User: The target is a GCN5-related N-acetyltransferase from Blastochloris.

Target sequence: MSNANPITLRPLAPGDLAQIEALWVAGWQATMPDIDFAQRLPWFREHMASLMRDDYAVTCAVDAADRVVGFTAVSESQGHLAQIAVHPDQWGSEAADLLIVAAQHCAGQLTLDVNQENPRAVRFYEKHGFRRLRADVNSASGRPTWWYGWP

Starting minibinder sequence: SEEEREEEVEREARELAREIRRINRAFVEYAMALGMTLKEFLEALRELYEELRERFEEFEEEFYEKHGPESLEIAREFMEKHGFRFLFRR

The predicted pose of the binder on its target:
Amino acid sequence: MSNANPITLRPLAPGDLAQIEALWVAGWQATMPDIDFAQRLPWFREHMASLMRDDYAVTCAVDAADRVVGFTAVSESQGHLAQIAVHPDQWGSEAADLLIVAAQHCAGQLTLDVNQENPRAVRFYEKHGFRRLRADVNSASGRPTWWYGWP
Amino acid sequence: SEEEREEEVEREARELAREIRRINRAFVEYAMALGMTLKEFLEALRELYEELRERFEEFEEEFYEKHGPESLEIAREFMEKHGFRFLFRR
Repeated sequence: MSNANPITLRPLAPGDLAQIEALWVAGWQATMPDIDFAQRLPWFREHMASLMRDDYAVTCAVDAADRVVGFTAVSESQGHLAQIAVHPDQWGSEAADLLIVAAQHCAGQLTLDVNQENPRAVRFYEKHGFRRLRADVNSASGRPTWWYGWP
Repeated sequence: SEEEREEEVEREARELAREIRRINRAFVEYAMALGMTLKEFLEALRELYEELRERFEEFEEEFYEKHGPESLEIAREFMEKHGFRFLFRR
């Protein structure tokens, strides 16, 4: 069986934002189906704009057709991973692995938070050498989180 | 004075940390421009880190000679605190 559909990285380009919004909705809808993430798009748009104003760089994972299948938002100065998402069609591919490894080595150290209710993401971060630092609460949703740090 | 020596030691360690961060960022940007896959990226990263470890050993030798053995421990603690433990050989 051929699996020669390589995933590569590039910086955010103009016009990628619509694809990023769509994959963010698709990924989170699949992860937490009881929440209507399409209704949260105005929040997500403002969140991403705020991150880009606040020294976050956005990196895209793309397929061979240059379709955006994942992204990260990382502040190197703060050592913070604010967003990582991959389109559900690319779960199990190399996209998430490539995104996180590039973010780790570009920033040199990273912290992030993750919902405790998202064990798939927790396993993913632990696979990549992140260690659990503390429990916390998302101030907007009230949902329990873990903070993780790398290395 | 001792206090002036410690300040110089931290300044030199900070400068090295900044240079290594620049190198790592440039590497990631270069890997993206070349369209590296995950496998290619990991192979190239391993080679880069071995070169950085060799460079760090040279820095430690020069640092020891210039500032003495106590200062070397200060520099290592600084580097580890800022995420550069990967430079240390076991």

Model: All structures and binding effects here are predictions from modelled interfaces, not measurements.

User: What does M32Q/F41M do to the binder?

Model: It is predicted to destabilize the complex severely. In the starting design, M32 on helix 1 lies against target L9, R10 and P11, while F41 on helix 2 covers target L98, V101 and A102. The variant has no reliable placement. Adding a polar amide and removing an aromatic ring could each weaken the nonpolar contact, so the starting design remains the incumbent.

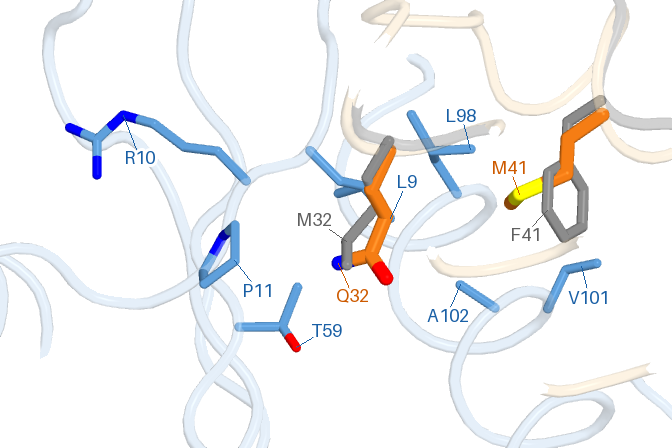
M32Q/F41M overlaid on the earlier pose near target L9, R10, P11, L98, V101 and A102, with old side chains gray, new ones orange and target residues blue. In every panel, a dashed line is a polar contact in that particular model; a bond that most other predictions lack is treated as absent in the text.

User: What about Y49R/H82N?

Model: This pair is predicted to boost binding and becomes the incumbent. Y49 on helix 2 rests on target H105 and hydrogen-bonds to it, whereas R49 only brushes it. On helix 3, H82 grazes target Q109, and N82 grazes G108 instead. These contacts don't explain the gain, and neither mutation can take sole credit.

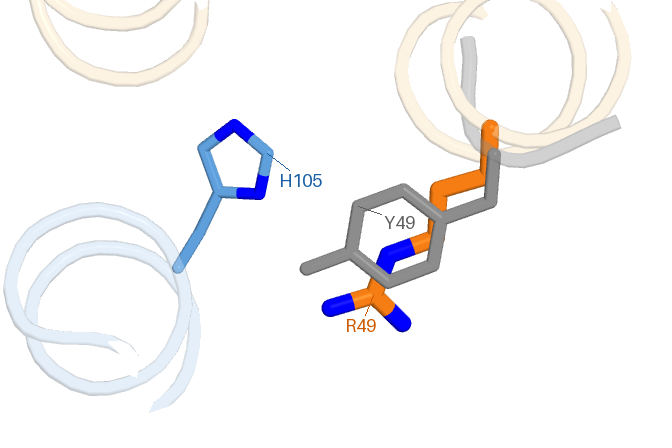
Y49R beside target H105.

User: How does F27Y/L45H fare?

Model: Affinity is expected to be sharply reduced, so the incumbent stays. Binder F27 on helix 1 and L45 on helix 2 both press against target H105, and the variant finds no dependable binding mode. Both mutations add polar groups, which may be costly to bury around that ring.

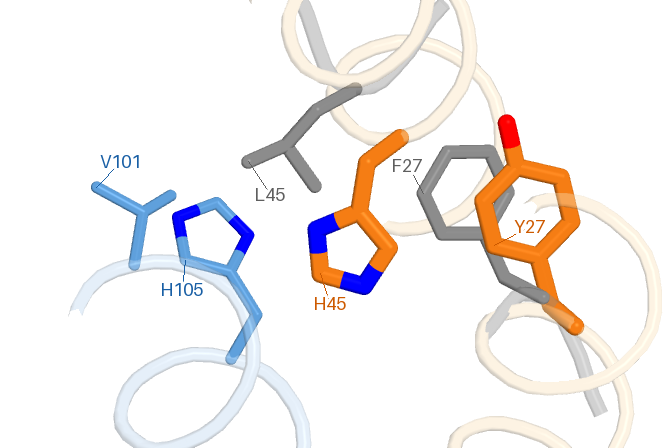
L45H and F27Y with target V101 and H105.

User: And L38N by itself?

Model: It is predicted to diminish binding greatly and is dropped. Binder L38 on helix 2 nestles against target E94, D97 and L98; with asparagine, the binder's position becomes uncertain. Despite the acidic neighbours, leucine probably works by covering L98 and the carbon portions of those acids, which a short polar side chain does poorly.

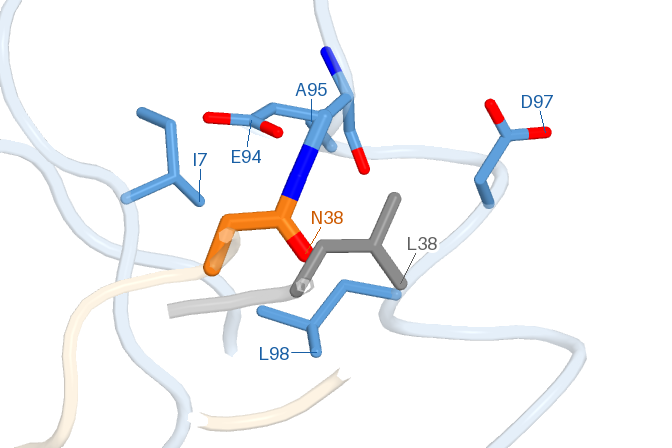
L38N among target I7, E94, A95, D97 and L98.

User: What happens with T37V?

Model: Predicted binding is essentially unchanged, so T37 stays. This binder loop residue skims target P6, I7 and L98, while valine settles against P6. Swapping a hydroxyl for a methyl suits a proline neighbour, but apparently matters little here.

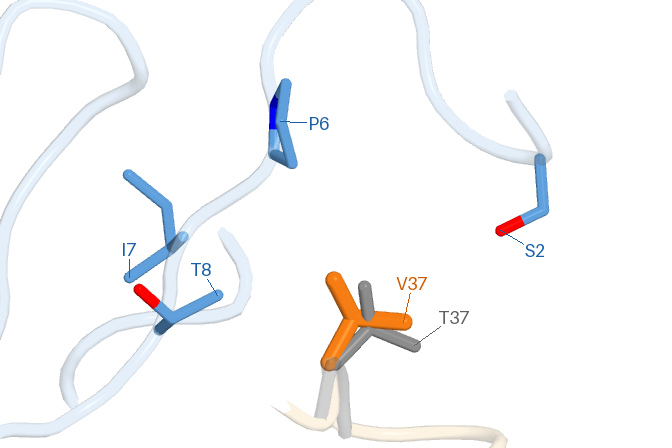
T37V near target S2, P6, I7 and T8.

User: The next step is N24Q/R25A. What is the result?

Model: The pair is predicted to destabilize the complex heavily and is discarded. On helix 1, N24 touches and hydrogen-bonds to target H105, and R25 forms a salt bridge with target E76. The variant cannot be placed with confidence. Alanine cannot make that bridge, and glutamine's extra length may misplace the amide, but their effects aren't separated.

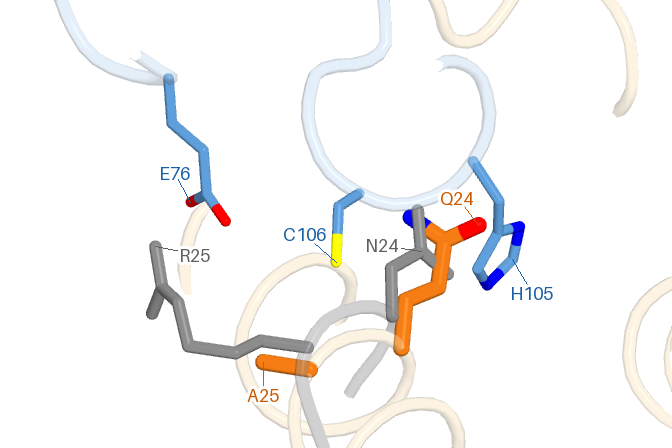
N24Q/R25A overlaid on the earlier pose, with target E76, H105 and C106.

User: How about F41L/N82K?

Model: A large reduction in affinity is expected, leaving the incumbent in place. Binder F41 spans target L98, V101 and A102, while N82 only just reaches G108; no convincing arrangement emerges after the change. Leucine may be too small for that hydrophobic patch, though the new lysine could also contribute.

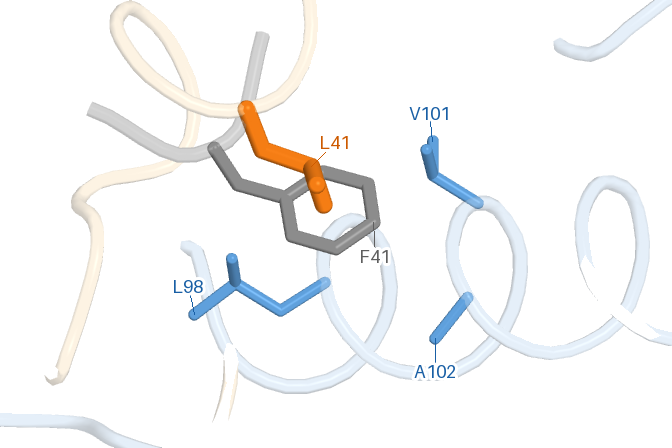
F41L facing target L98, V101 and A102.

User: What does V28N/L45N do?

Model: It is predicted to diminish binding drastically and is not kept. Binder V28 on helix 1 sits against target H105 and C106, and L45 also meets H105. With two asparagines, the docking is unreliable. Amides are costly to strip of water and less favorable in helices, either of which could matter.

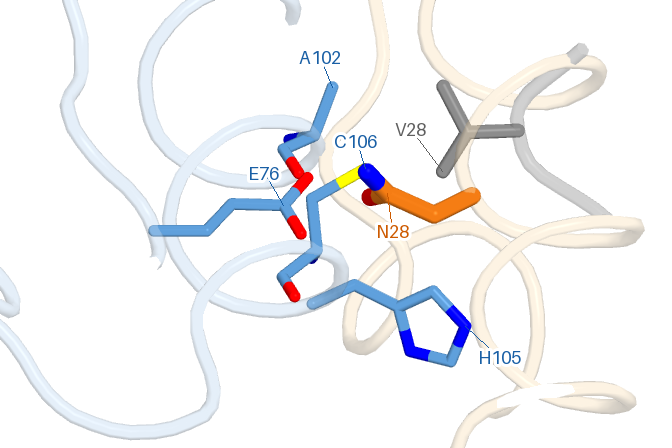
V28N overlaid on the earlier pose, with target E76, A102, H105 and C106.

User: And G35R?

Model: This mutation is predicted to stabilize the complex, giving a new incumbent. G35, in the binder loop between helices 1 and 2, hardly reaches target T8, whereas arginine lies against that strand residue. It also brings a positive charge near target R10, but the added contact seems to outweigh any repulsion.

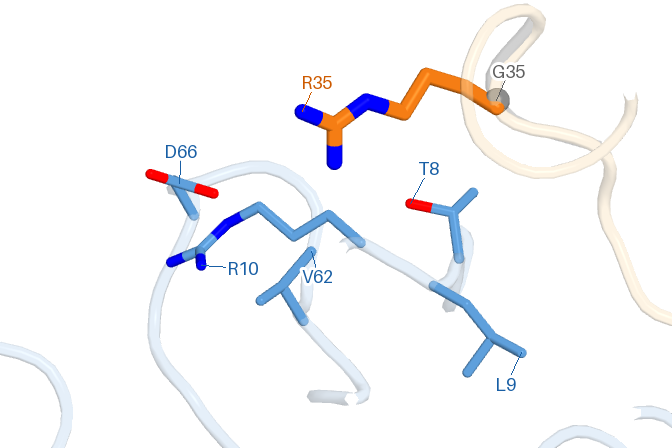
G35R with target T8, L9, R10, V62 and D66.

User: What comes of L38Q/F41Y?

Model: Binding is predicted to diminish steeply, so both are dropped. The incumbent's L38 contacts target E94, D97 and L98, and its F41 contacts L98, V101 and A102. The variant has no trustworthy pose. Tyrosine keeps the ring, but both mutations bring polar groups to a patch that seems to prefer hydrocarbon.

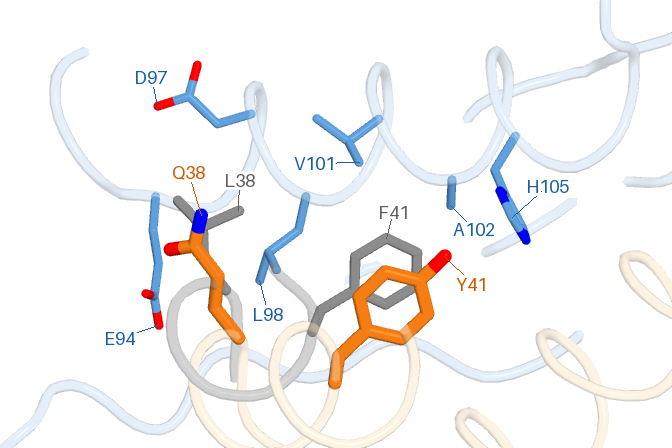
L38Q/F41Y with target E94, D97, L98, V101, A102 and H105.

User: What about N24T/Y30R?

Model: It is expected to enhance affinity and takes over as the incumbent. Binder T24 keeps contact with target H105 but lacks N24's hydrogen bond. Position 30, also on helix 1, has no consistent target contact before or after. Elsewhere, binder R21 now meets target G108, V28 reaches A102 and M32 reaches T59, while F27 leaves H105. Helix 1 may be seating better, though either mutation could be responsible.

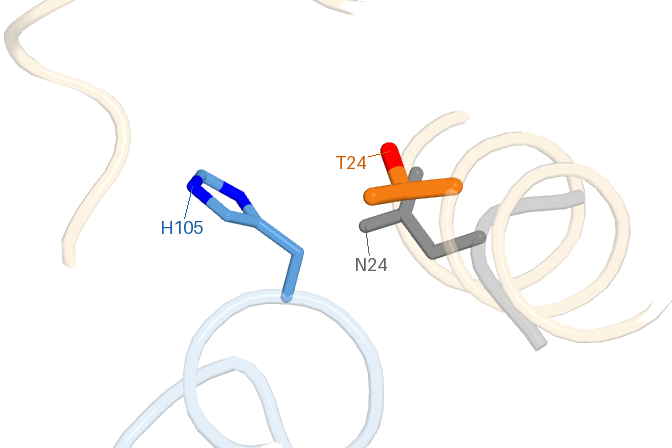
N24T beside target H105.

User: How does F41E do alone?

Model: It is predicted to destabilize the complex greatly, so F41 stays. The ring's contacts with target L98, V101 and A102 give way to an ill-defined placement. Glutamate would put a charge against nonpolar side chains, which probably explains the loss.

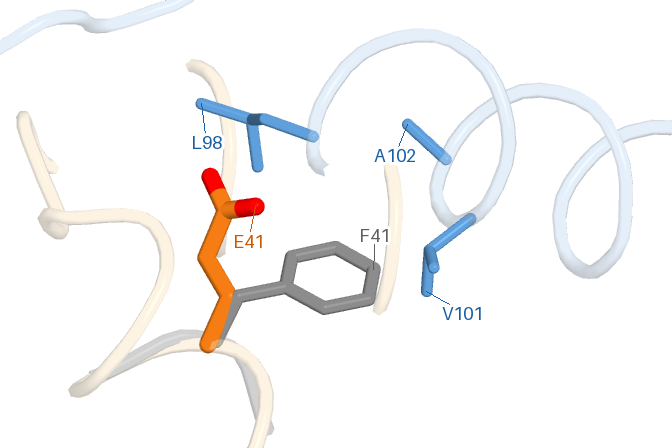
F41E overlaid on the earlier pose, with target L98, V101 and A102.

User: And E7R?

Model: Expected affinity stays about level, and the incumbent is retained. Binder position 7 on helix 1 makes no lasting target contact with either side chain, which is likely why reversing its charge matters little.

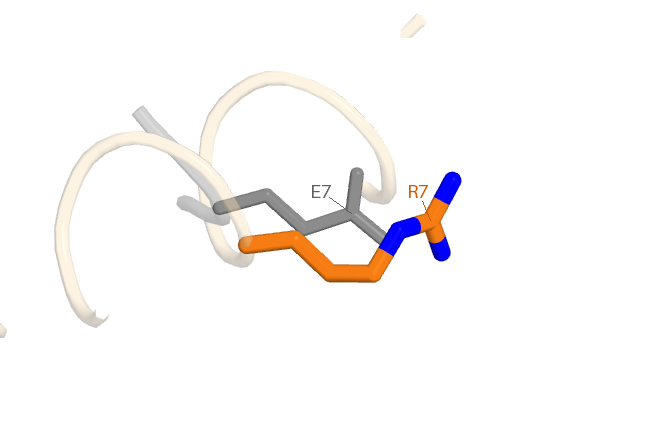
E7R, with no target residue close enough to be drawn.

User: What is the effect of L38M/L45I?

Model: Affinity is expected to be much reduced, and the pair is rejected. Binder M38 still meets target E94, D97 and L98, I45 still meets H105, and R49 gains a hydrogen bond to H105. However, binder R21 loses target G108, and M32 loses T59. Side-chain shape may alter how the helices sit, but the contacts hardly account for so large a drop.

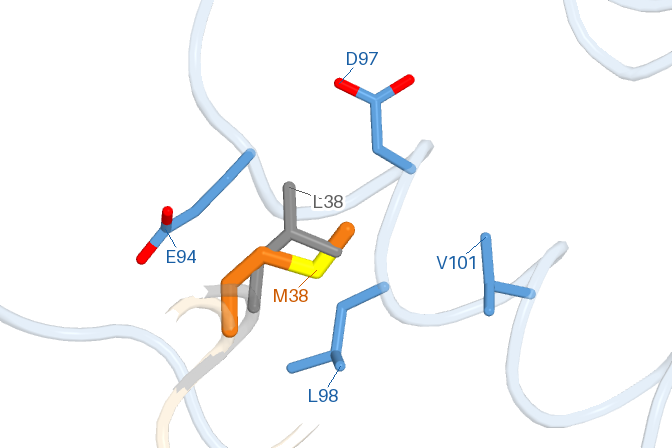
L38M with target E94, D97, L98 and V101.

User: And R35K/L45G?

Model: This pair is predicted to diminish binding, so the incumbent holds. Binder R35 now touches target T8 and R10, whereas K35 keeps only T8, and G45 scarcely reaches H105. Binder F27 and F41 move onto H105, and T24 trades its packing there for a hydrogen bond to that residue's backbone. Binder R21 loses target G108, and V28 loses A102. The rearrangement may only partly make up for the lost contact, and glycine could also loosen helix 2.

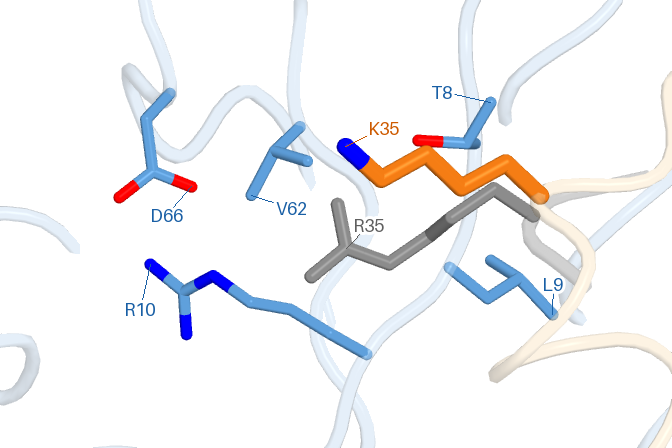
R35K with target T8, L9, R10, V62 and D66.

User: Which design comes out best overall?

Model: The one carrying N24T/Y30R/G35R/Y49R/H82N. It is predicted to bind far better than the start, with a confidently modelled interface.

Final sequence: SEEEREEEVEREARELAREIRRITRAFVERAMALRMTLKEFLEALRELREELRERFEEFEEEFYEKHGPESLEIAREFMEKNGFRFLFRR

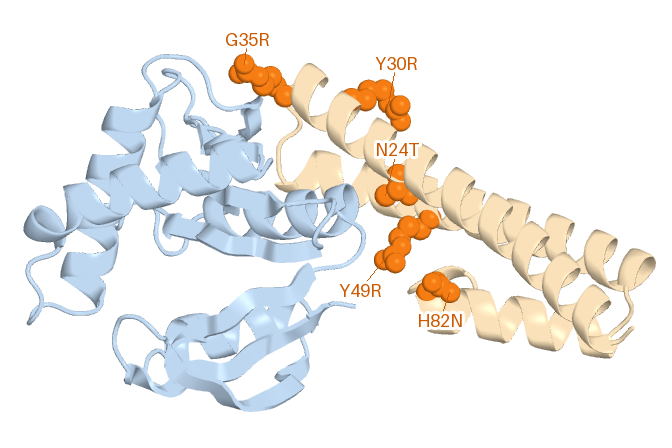
The final complex, with the target pale blue, the binder pale orange and side chains that differ from the start as orange spheres.

User: What does this target want from a binder?

Model: The predictions favor nonpolar coverage of the target helix spanning E94 to C106. Binder L38 and F41 have the clearest support, since a polar or charged replacement at either alone is very damaging. Binder T24, V28 and L45 gather around target H105, where compact side chains and a leucine appear to fit, and hydrogen bonds from positions 24 and 49 seem dispensable.

Around that core, the favored design has M32 against target L9 to P11 and T59, and a long arginine at 35 against T8 and R10. Binder R25 forms a salt bridge with target E76, while R21 hydrogen-bonds to the backbone of A107 and touches G108.

The predictions argue against polar groups at 38 and 41 and, from paired mutations only, against polar replacements at 28, 32 and 45 or removing R25. Even hydrophobic swaps at 38, 41 and 45 fare poorly in the combinations tried, suggesting that shape matters too.